An arginine, long and positively charged, sits among hydrophobic neighbours on a strand of the target, an AT-hook motif nuclear-localized protein from Trifolieae. The binder is a 63-residue minibinder whose starting version has no reliable modelled position on that target. All structures here, and all verdicts on whether a mutation helps, harms or preserves binding, are computed rather than measured.

The target sequence is: MLEATSTYALIFVADECIAETDGGNMTPYMLIVNPREDVVRKLFAFMEKVPQENVCILSACGTVSSLTLCEPDVSNGFSRHEGHFDILSLSGPCTITGGAAGGSQRKIGMLSVSLAQPDGKVFGGRVDNLLIAATTVKVRIFF

The starting binder is: MSEHNKRIIEALEQVIDDGEQFERIVEKYSKGPITEENLEAIKLAFKMFKRAVKYFLRVLREN

Predicted structure:
């Protein structure tokens, strides 16, 4: 009955991302991700083009078919999810991590997602390195 | 067109998109029994719509 509390926590993270940015001085951008493309790769490409080290995700709409989520208690651990999931929220701040020393691979970090399964069950977490669009995904970015 | 006008239009388009998402989520989960899980998906979709409206108002107030 009270499990609604965890869903409200996900909404709170999205609101905090907006509050942490200066709304008056930021530039909006809409990133369009076509079916079968990877939202993570498209975000990475965008972030490489801007001087900011992180960006704020305002919203995302669409569905995804495949993703990986970070496992919080396991270094470099992840879980894989396959299906057809509606995006309920996608939030930042979104950063690029890793790769700073010695040519390590760079990765998107600090990107959180909330998804609905076909039966309406909500799940989510921090995106690891994969988020495949099933339909066109619109991601609204503020930087 | 000014950059501020572009921001106003983009903020309003976000409101429209999030409203359409809310409608889709409601339509999807109203076909069967309402559970605590699908009710939470509906509530989350509505909160994202409200957030888009708040952002739109912020953009309007800035200039």
């Amino acid at each position: 009955m009270l499990e609604a509390t965890s869903t409200y926590a996900l909404i709170f993270v999205a609101d905090e991302c907006i509050a942490e940015t200066d709304g008056g001085n930021m530039t909006p951008y809409m990133l369009i991700v076509n079916p079968r493309e990877d939202v993570v790769r498209k975000l990475f490409a965008f972030m490489e083009k801007v001087p900011q080290e992180n960006v704020c995700i305002l919203s995302a709409c669409g569905t995804v078919s495949s993703l990986t989520l970070c496992e919080p208690d396991v270094s470099n651990g992840f879980s894989r999810h396959e299906g057809h999931f509606d995006i309920l929220s996608l939030s930042g701040p979104c950063t690029i991590t890793g790769g700073a020393a010695g040519g390590s691979q760079r990765k998107i970090g600090m990107l959180s997602v909330s998804l609905a399964q076909p039966d309406g069950k909500v799940f989510g977490g921090r995106v690891d390195n994969l988020l495949i669009a099933a339909t066109t995904v619109k991601v609204r970015i503020f930087f | 067109m000014s950059e501020h006008n572009k921001r106003i239009i983009e903020a309003l388009e976000q409101v429209i998109d999030d409203g359409e998402q809310f409608e889709r989520i409601v339509e999807k989960y109203s076909k069967g029994p309402i559970t605590e899980e699908n009710l939470e998906a509906i509530k989350l979709a509505f909160k994202m719509f409200k957030r888009a409206v708040k952002y739109f108002l912020r953009v309007l107030r800035e200039n």

Each candidate is made from the current lead and compared with it, and mutations always refer to the binder.

Does Asp18Lys weaken the interaction between binder and target? No, the predicted interaction tightens greatly, and this candidate becomes the current lead. The binder now takes a defined position, with Lys18 on its first helix hydrogen bonding to the backbone of target Ala60 and Leu88 and resting against Cys61. Backbone carbonyls can accept hydrogen bonds from lysine but tend to repel aspartate, which plausibly explains the gain.

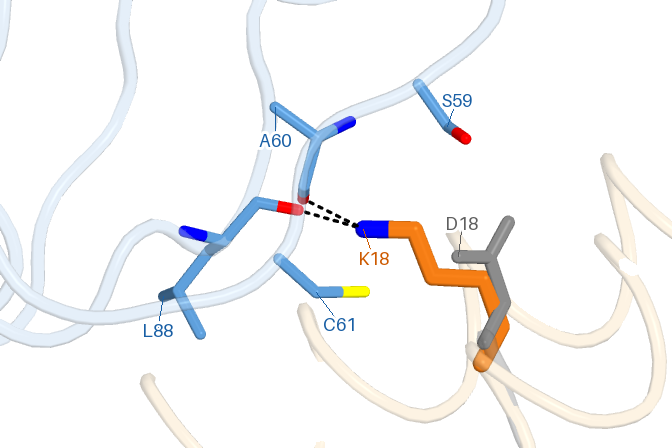
Asp18Lys is shown with the old side chain in gray, the new one in orange, and target Ser59, Ala60, Cys61 and Leu88 in blue. In every panel, a dashed line is a polar contact in that particular model; only those that persist from model to model count as bonds in the text.

In which direction does Lys54Arg shift affinity? In neither; predicted affinity is about the same, and the lead stands. Lys54, on the binder's second helix, has no consistent target contact, and arginine only grazes target Asp15. Exchanging positive side chains this far toward the edge appears to matter little.

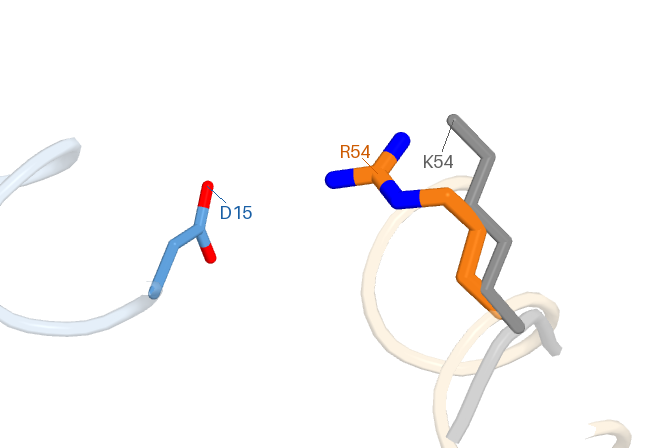
Lys54Arg is shown beside target Asp15.

If Glu37Asp were made, would binding suffer? No, it is expected to hold steady, and the lead is unchanged. Either acid at this second-helix position lies against target Lys121. Aspartate also comes near the like charge of target Asp119, and binder Tyr29 loses its hydrogen bond to the backbone of target Pro118, without evident cost.

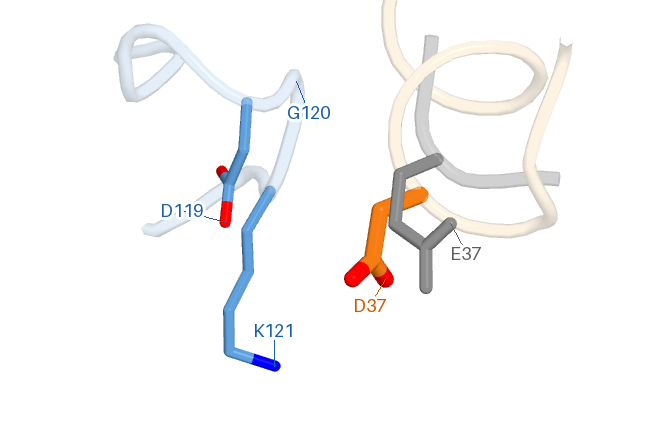
Glu37Asp is shown with target Asp119, Gly120 and Lys121.

Does Lys47Phe weaken the interaction? Yes, the predicted interaction is far weaker, and the mutation is dropped. Lys47 on the second helix only brushes target Ile11, yet with phenylalanine the binder can no longer be placed reliably. So faint a contact does not explain so large a loss.

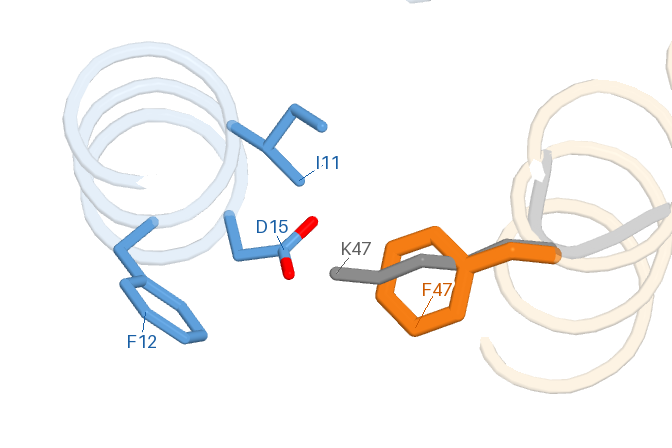
Lys47Phe is overlaid on the earlier design's pose, near target Ile11, Phe12 and Asp15.

Which way does Lys28Leu move affinity? Downward; predicted affinity drops sharply, so lysine stays. Lys28 on the first helix forms a salt bridge with target Asp86. Leucine has no charge to offer that acid, and losing the pairing may be why this candidate finds no settled position.

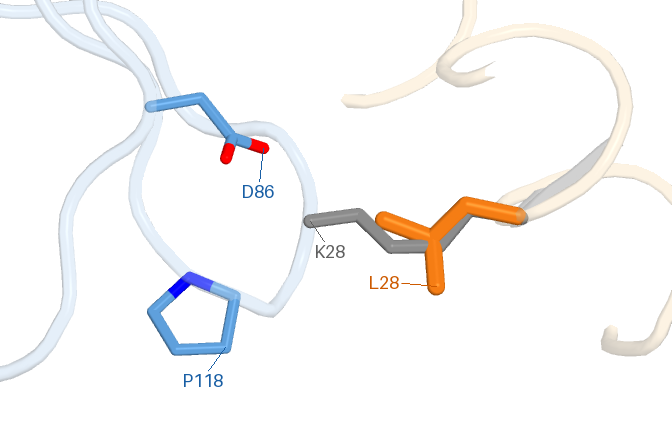
Lys28Leu is overlaid on the earlier pose, with target Asp86 and Pro118.

Would binding suffer if Glu37Gln were made? No, computed binding holds steady, and the lead keeps glutamate. Glutamine preserves the contact with target Lys121 and also touches Asp119, whose backbone gains a hydrogen bond to the backbone of binder Asn38. A negative charge at position 37 thus seems dispensable in this lead.

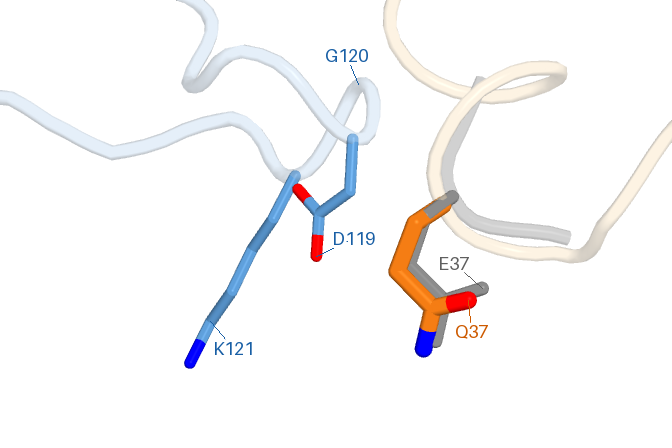
Glu37Gln is shown with target Asp119, Gly120 and Lys121.

Does Arg7Ser/Tyr29His weaken the interaction? Yes, severely in the prediction; the candidate has no dependable placement and is discarded. On the lead's first helix, Arg7 forms a salt bridge with target Asp22 and leans on Pro28. Binder Tyr29 hydrogen bonds to the backbone of target Gln117, Pro118 and Gly120 while lying against Asp119 and Gly120. The shorter replacements may miss these partners, but this candidate cannot apportion the blame.

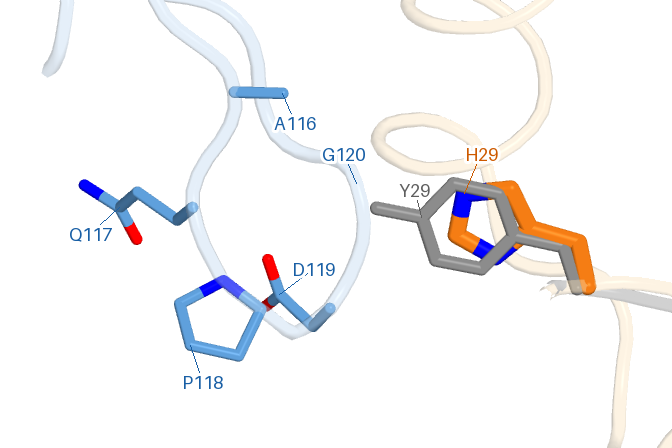
Tyr29His is overlaid on the earlier pose, beside target Ala116 through Gly120.

In which direction does Tyr29Ile shift affinity? Downward; predicted affinity falls steeply, and the lead stands. Isoleucine has neither a hydroxyl for the target backbone around Gln117 nor a flat ring to lay against Gly120. Either loss could explain why no clear binding arrangement emerges.

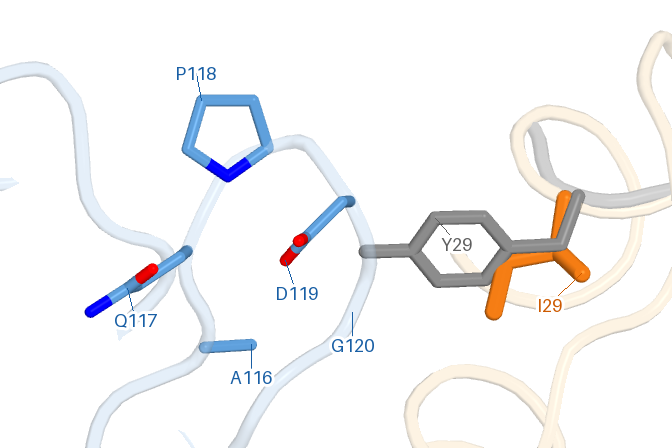
Tyr29Ile is overlaid on the earlier pose, beside target Ala116 through Gly120.

If Tyr29Leu were made, would binding suffer? Yes, modelled binding suffers badly, and tyrosine stays. Leucine generally suits a helix better than isoleucine, yet the binder's position again becomes uncertain. This suggests that the trouble is the loss of tyrosine's contacts, more than the branching of its replacement.

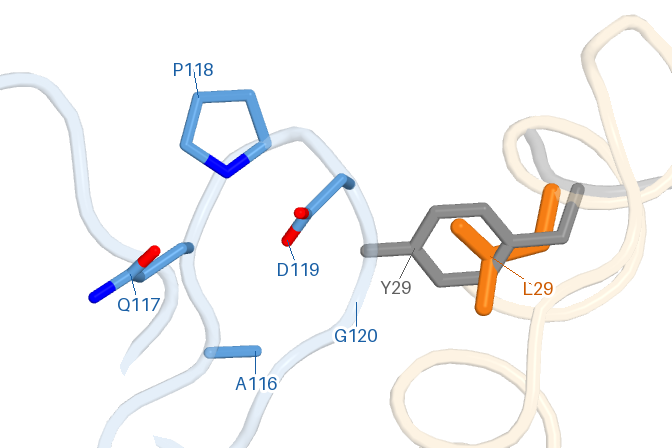
Tyr29Leu is overlaid on the earlier pose, beside target Ala116 through Gly120.

Does Met48Thr weaken the interaction? Yes, the computed interaction is much weaker, and the mutation is set aside. Met48 reaches from the second helix to target Ser89, whereas the threonine candidate has no trustworthy placement. Short, branched threonine probably cannot fill the same space, and it is also less at home in a helix.

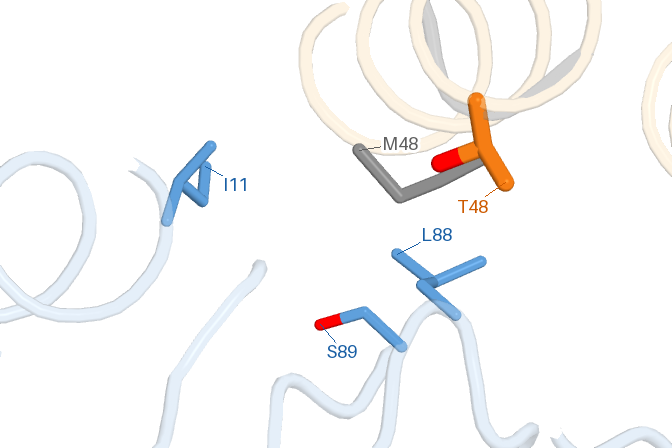
Met48Thr is overlaid on the earlier pose, with target Ile11, Leu88 and Ser89.

Which way does Asn38Tyr move affinity? Downward, by a large predicted margin, so the lead is retained. Asn38 on the second helix merely skims target Asp119 and Gly120, but with tyrosine the binder loses its defined position. A bulky ring may not fit so close to the target backbone, although the contacts alone do not establish this.

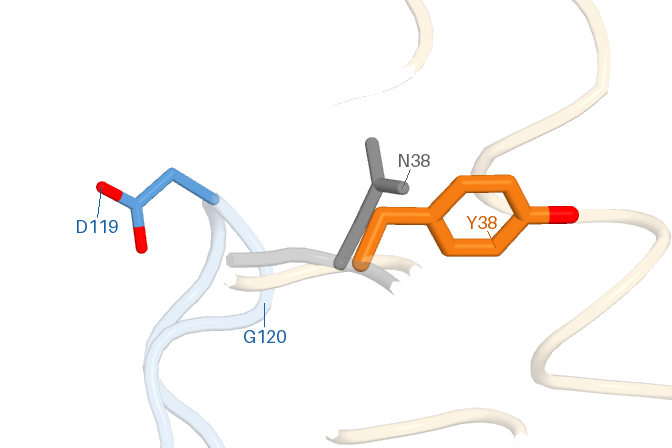
Asn38Tyr is overlaid on the earlier pose, near target Asp119 and Gly120.

Would binding suffer with Tyr29Lys? Yes, predicted binding suffers heavily, and the mutation is rejected. Lysine can donate hydrogen bonds, as tyrosine does to the target backbone around Gln117, yet no convincing complex results. Together with the isoleucine and leucine candidates, this suggests that the site favors a ring and hydroxyl in tyrosine's particular geometry.

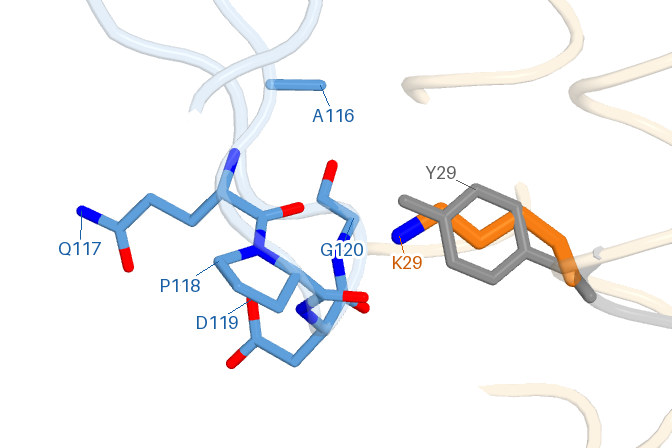
Tyr29Lys is overlaid on the earlier pose, beside target Ala116 through Gly120.

Does Glu10Phe weaken the interaction? No, the predicted interaction tightens, and Phe10 joins Lys18 in the current lead. Glu10 on the first helix touches target Pro28 and Arg140 and forms a salt bridge with that arginine. Phenylalanine gives up the bridge but keeps both neighbours and adds the target's Tyr29 and Phe142. Covering this largely hydrophobic patch seems worth more than the charge pair.

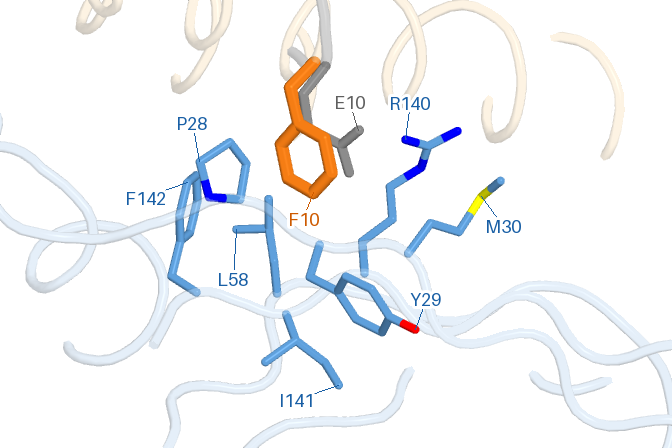
Glu10Phe is shown among target residues including Pro28, Tyr29, Arg140 and Phe142.

In which direction does Glu40Lys shift affinity? In neither; computed affinity is essentially unchanged, and glutamate stays. Lysine at this second-helix position still touches target Val122 but loses glutamate's hydrogen bond to its backbone. Binder Arg51 gains contact with target Ala14, while binder Glu13 loses its salt bridge to target Arg140 and binder Tyr29 its hydrogen bond to target Pro118. These changes are apparently minor or offsetting.

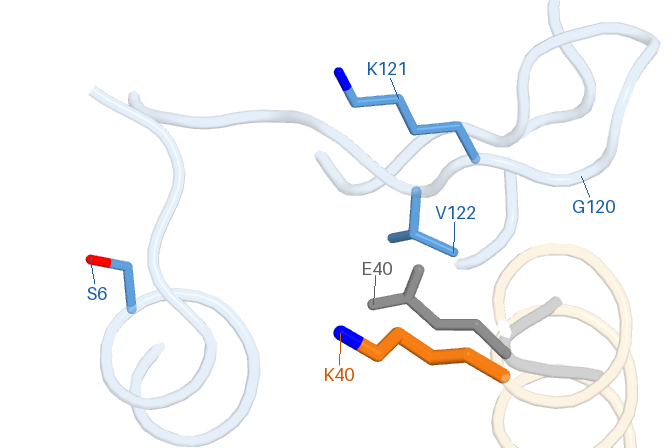
Glu40Lys is shown with target Ser6, Gly120, Lys121 and Val122.

If Phe10Leu were made, would binding suffer? Yes, binding is expected to suffer, so phenylalanine is kept. Leucine still meets target Pro28 and Arg140 but no longer reaches the target's Tyr29 and Phe142, and binder Tyr55 loses contact with target Ile18. Hydrophobicity alone seems insufficient to match the broader aromatic ring.

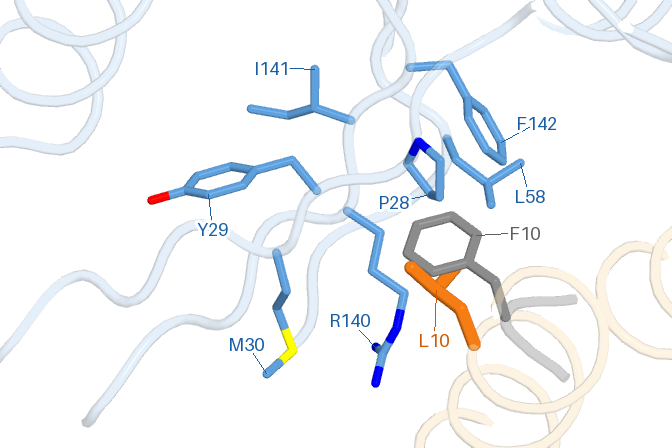
Phe10Leu is shown among target residues including Pro28, Tyr29, Arg140 and Phe142.

Does Glu37Asp/Asn38Gln weaken the interaction? No, the modelled interaction tightens, and both mutations enter the current lead. Where Glu37 rests against target Asp119 and Lys121, Asp37 touches Gly120 and forms a salt bridge with Lys121. Binder Gln38 trades asparagine's backbone-to-backbone bond with target Asp119 for a hydrogen bond to the Pro118 backbone, and lies along Asp119 and Gly120.

Elsewhere, binder Ile25 gains contact with target Asp86, and binder Glu13 loses its bridge to target Arg140. Binder Tyr29 leaves target Asp119 and presses against Pro118 instead of hydrogen bonding to it. The pair may fit this bend in the target better. Glu37Asp alone is neutral in an earlier lead, but Asn38Gln is untested alone, so neither can take sole credit.

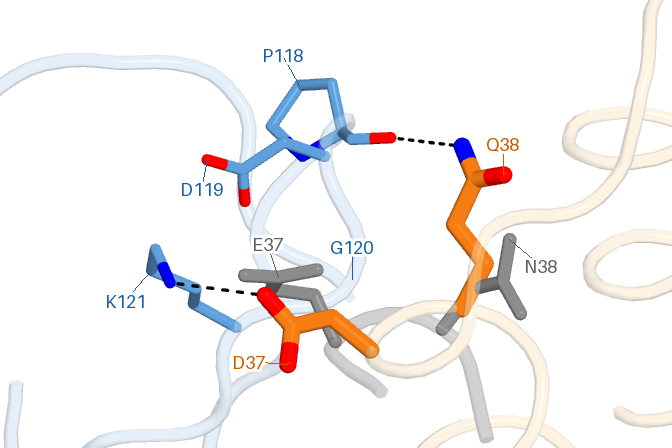
Glu37Asp/Asn38Gln is shown with target Pro118, Asp119, Gly120 and Lys121.

Which way does Tyr55Val move affinity? Neither way to any real extent in the prediction, and the lead stands. Tyr55 on the second helix touches target Ile18, Leu58 and Phe142, while valine reaches only Ile18. Binder Arg7 gains contact with target Pro28, binder Glu13 regains its bridge to Arg140, and binder Phe10 exchanges target Leu58 for Ile141. Binder Tyr29 and Gln38 lose their links to target Pro118. The gains may compensate for the losses.

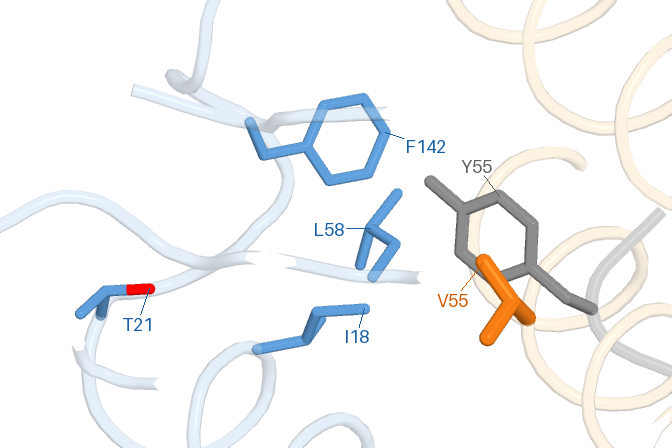
Tyr55Val is shown with target Ile18, Thr21, Leu58 and Phe142.

Would binding suffer if Glu13Asp/Lys18Arg were made? Yes, predicted binding suffers, and neither first-helix mutation is kept. Asp13 gains a salt bridge and a backbone hydrogen bond with target Arg140, which Glu13 hardly reaches. Arg18 retains contact with target Cys61 and the bond to the Leu88 backbone, but lacks lysine's bond to Ala60. Binder Asp17 picks up target Cys61, while binder Phe10, Tyr29 and Asp37 lose, respectively, contact with target Leu58, contact with Pro118 and the bridge to Lys121. A poorer fit of arginine is plausible, but neither mutation is isolated.

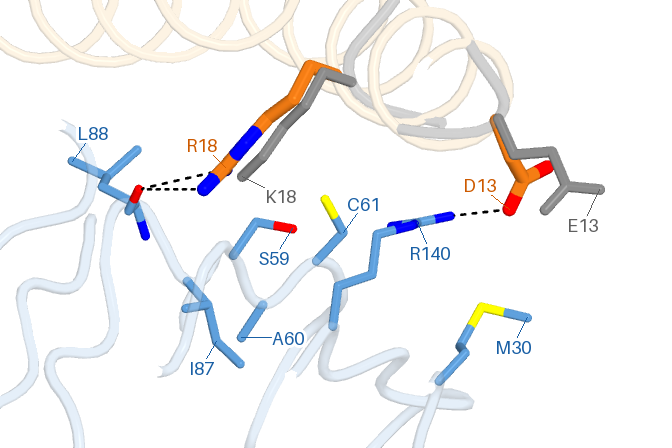
Glu13Asp/Lys18Arg is shown among target residues including Ala60, Cys61, Leu88 and Arg140.

Does Arg51Ser weaken the interaction? No, the predicted interaction is essentially unaffected, and the lead keeps arginine. Arg51 on the second helix forms a salt bridge with target Asp15 and touches Ile18. Serine hydrogen bonds to the same aspartate, which may be enough here.

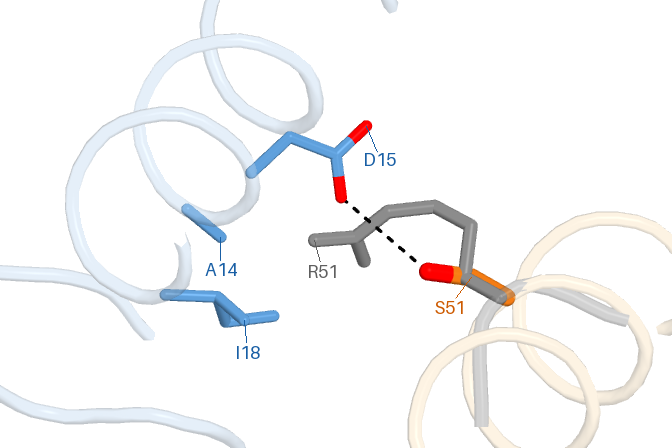
Arg51Ser is shown with target Ala14, Asp15 and Ile18.

Which design comes out best overall? It is the one carrying Glu10Phe/Asp18Lys/Glu37Asp/Asn38Gln, which has a confidently modelled interface and is predicted to bind far better than the start.

Its sequence is: MSEHNKRIIFALEQVIDKGEQFERIVEKYSKGPITEDQLEAIKLAFKMFKRAVKYFLRVLREN

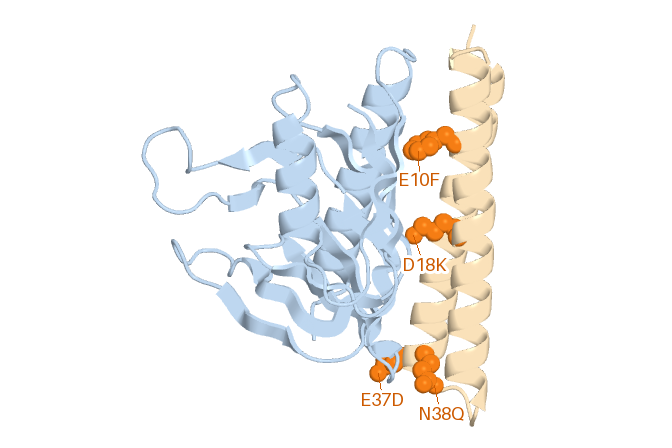
The final complex is shown with the target in pale blue, the binder in pale orange, and side chains that differ from the start as orange spheres.

What does this target want from a binder? The predictions favor side chains that hydrogen bond to its exposed backbone, above all lysine at binder position 18 for target Ala60 and Leu88, and tyrosine at position 29 for the stretch from Gln117 to Gly120. They also favor an aromatic ring at binder position 10 over target Pro28, Tyr29, Arg140 and Phe142, a positive charge at 28 facing target Asp86, and a long, flexible hydrophobic side chain at 48 near target Leu88 and Ser89. Aspartate at 37 and glutamine at 38 are favored as a pair beside target Pro118 through Lys121.

Binder positions 40, 51, 54 and 55 tolerate the replacements tried, so a visible contact is not always an essential one. The predictions argue against replacing binder Tyr29, removing the charge at 28, shrinking Phe10 or Met48, and placing bulky rings at 38 or 47. They also disfavor arginine at 18 combined with aspartate at 13, conservative though both mutations look.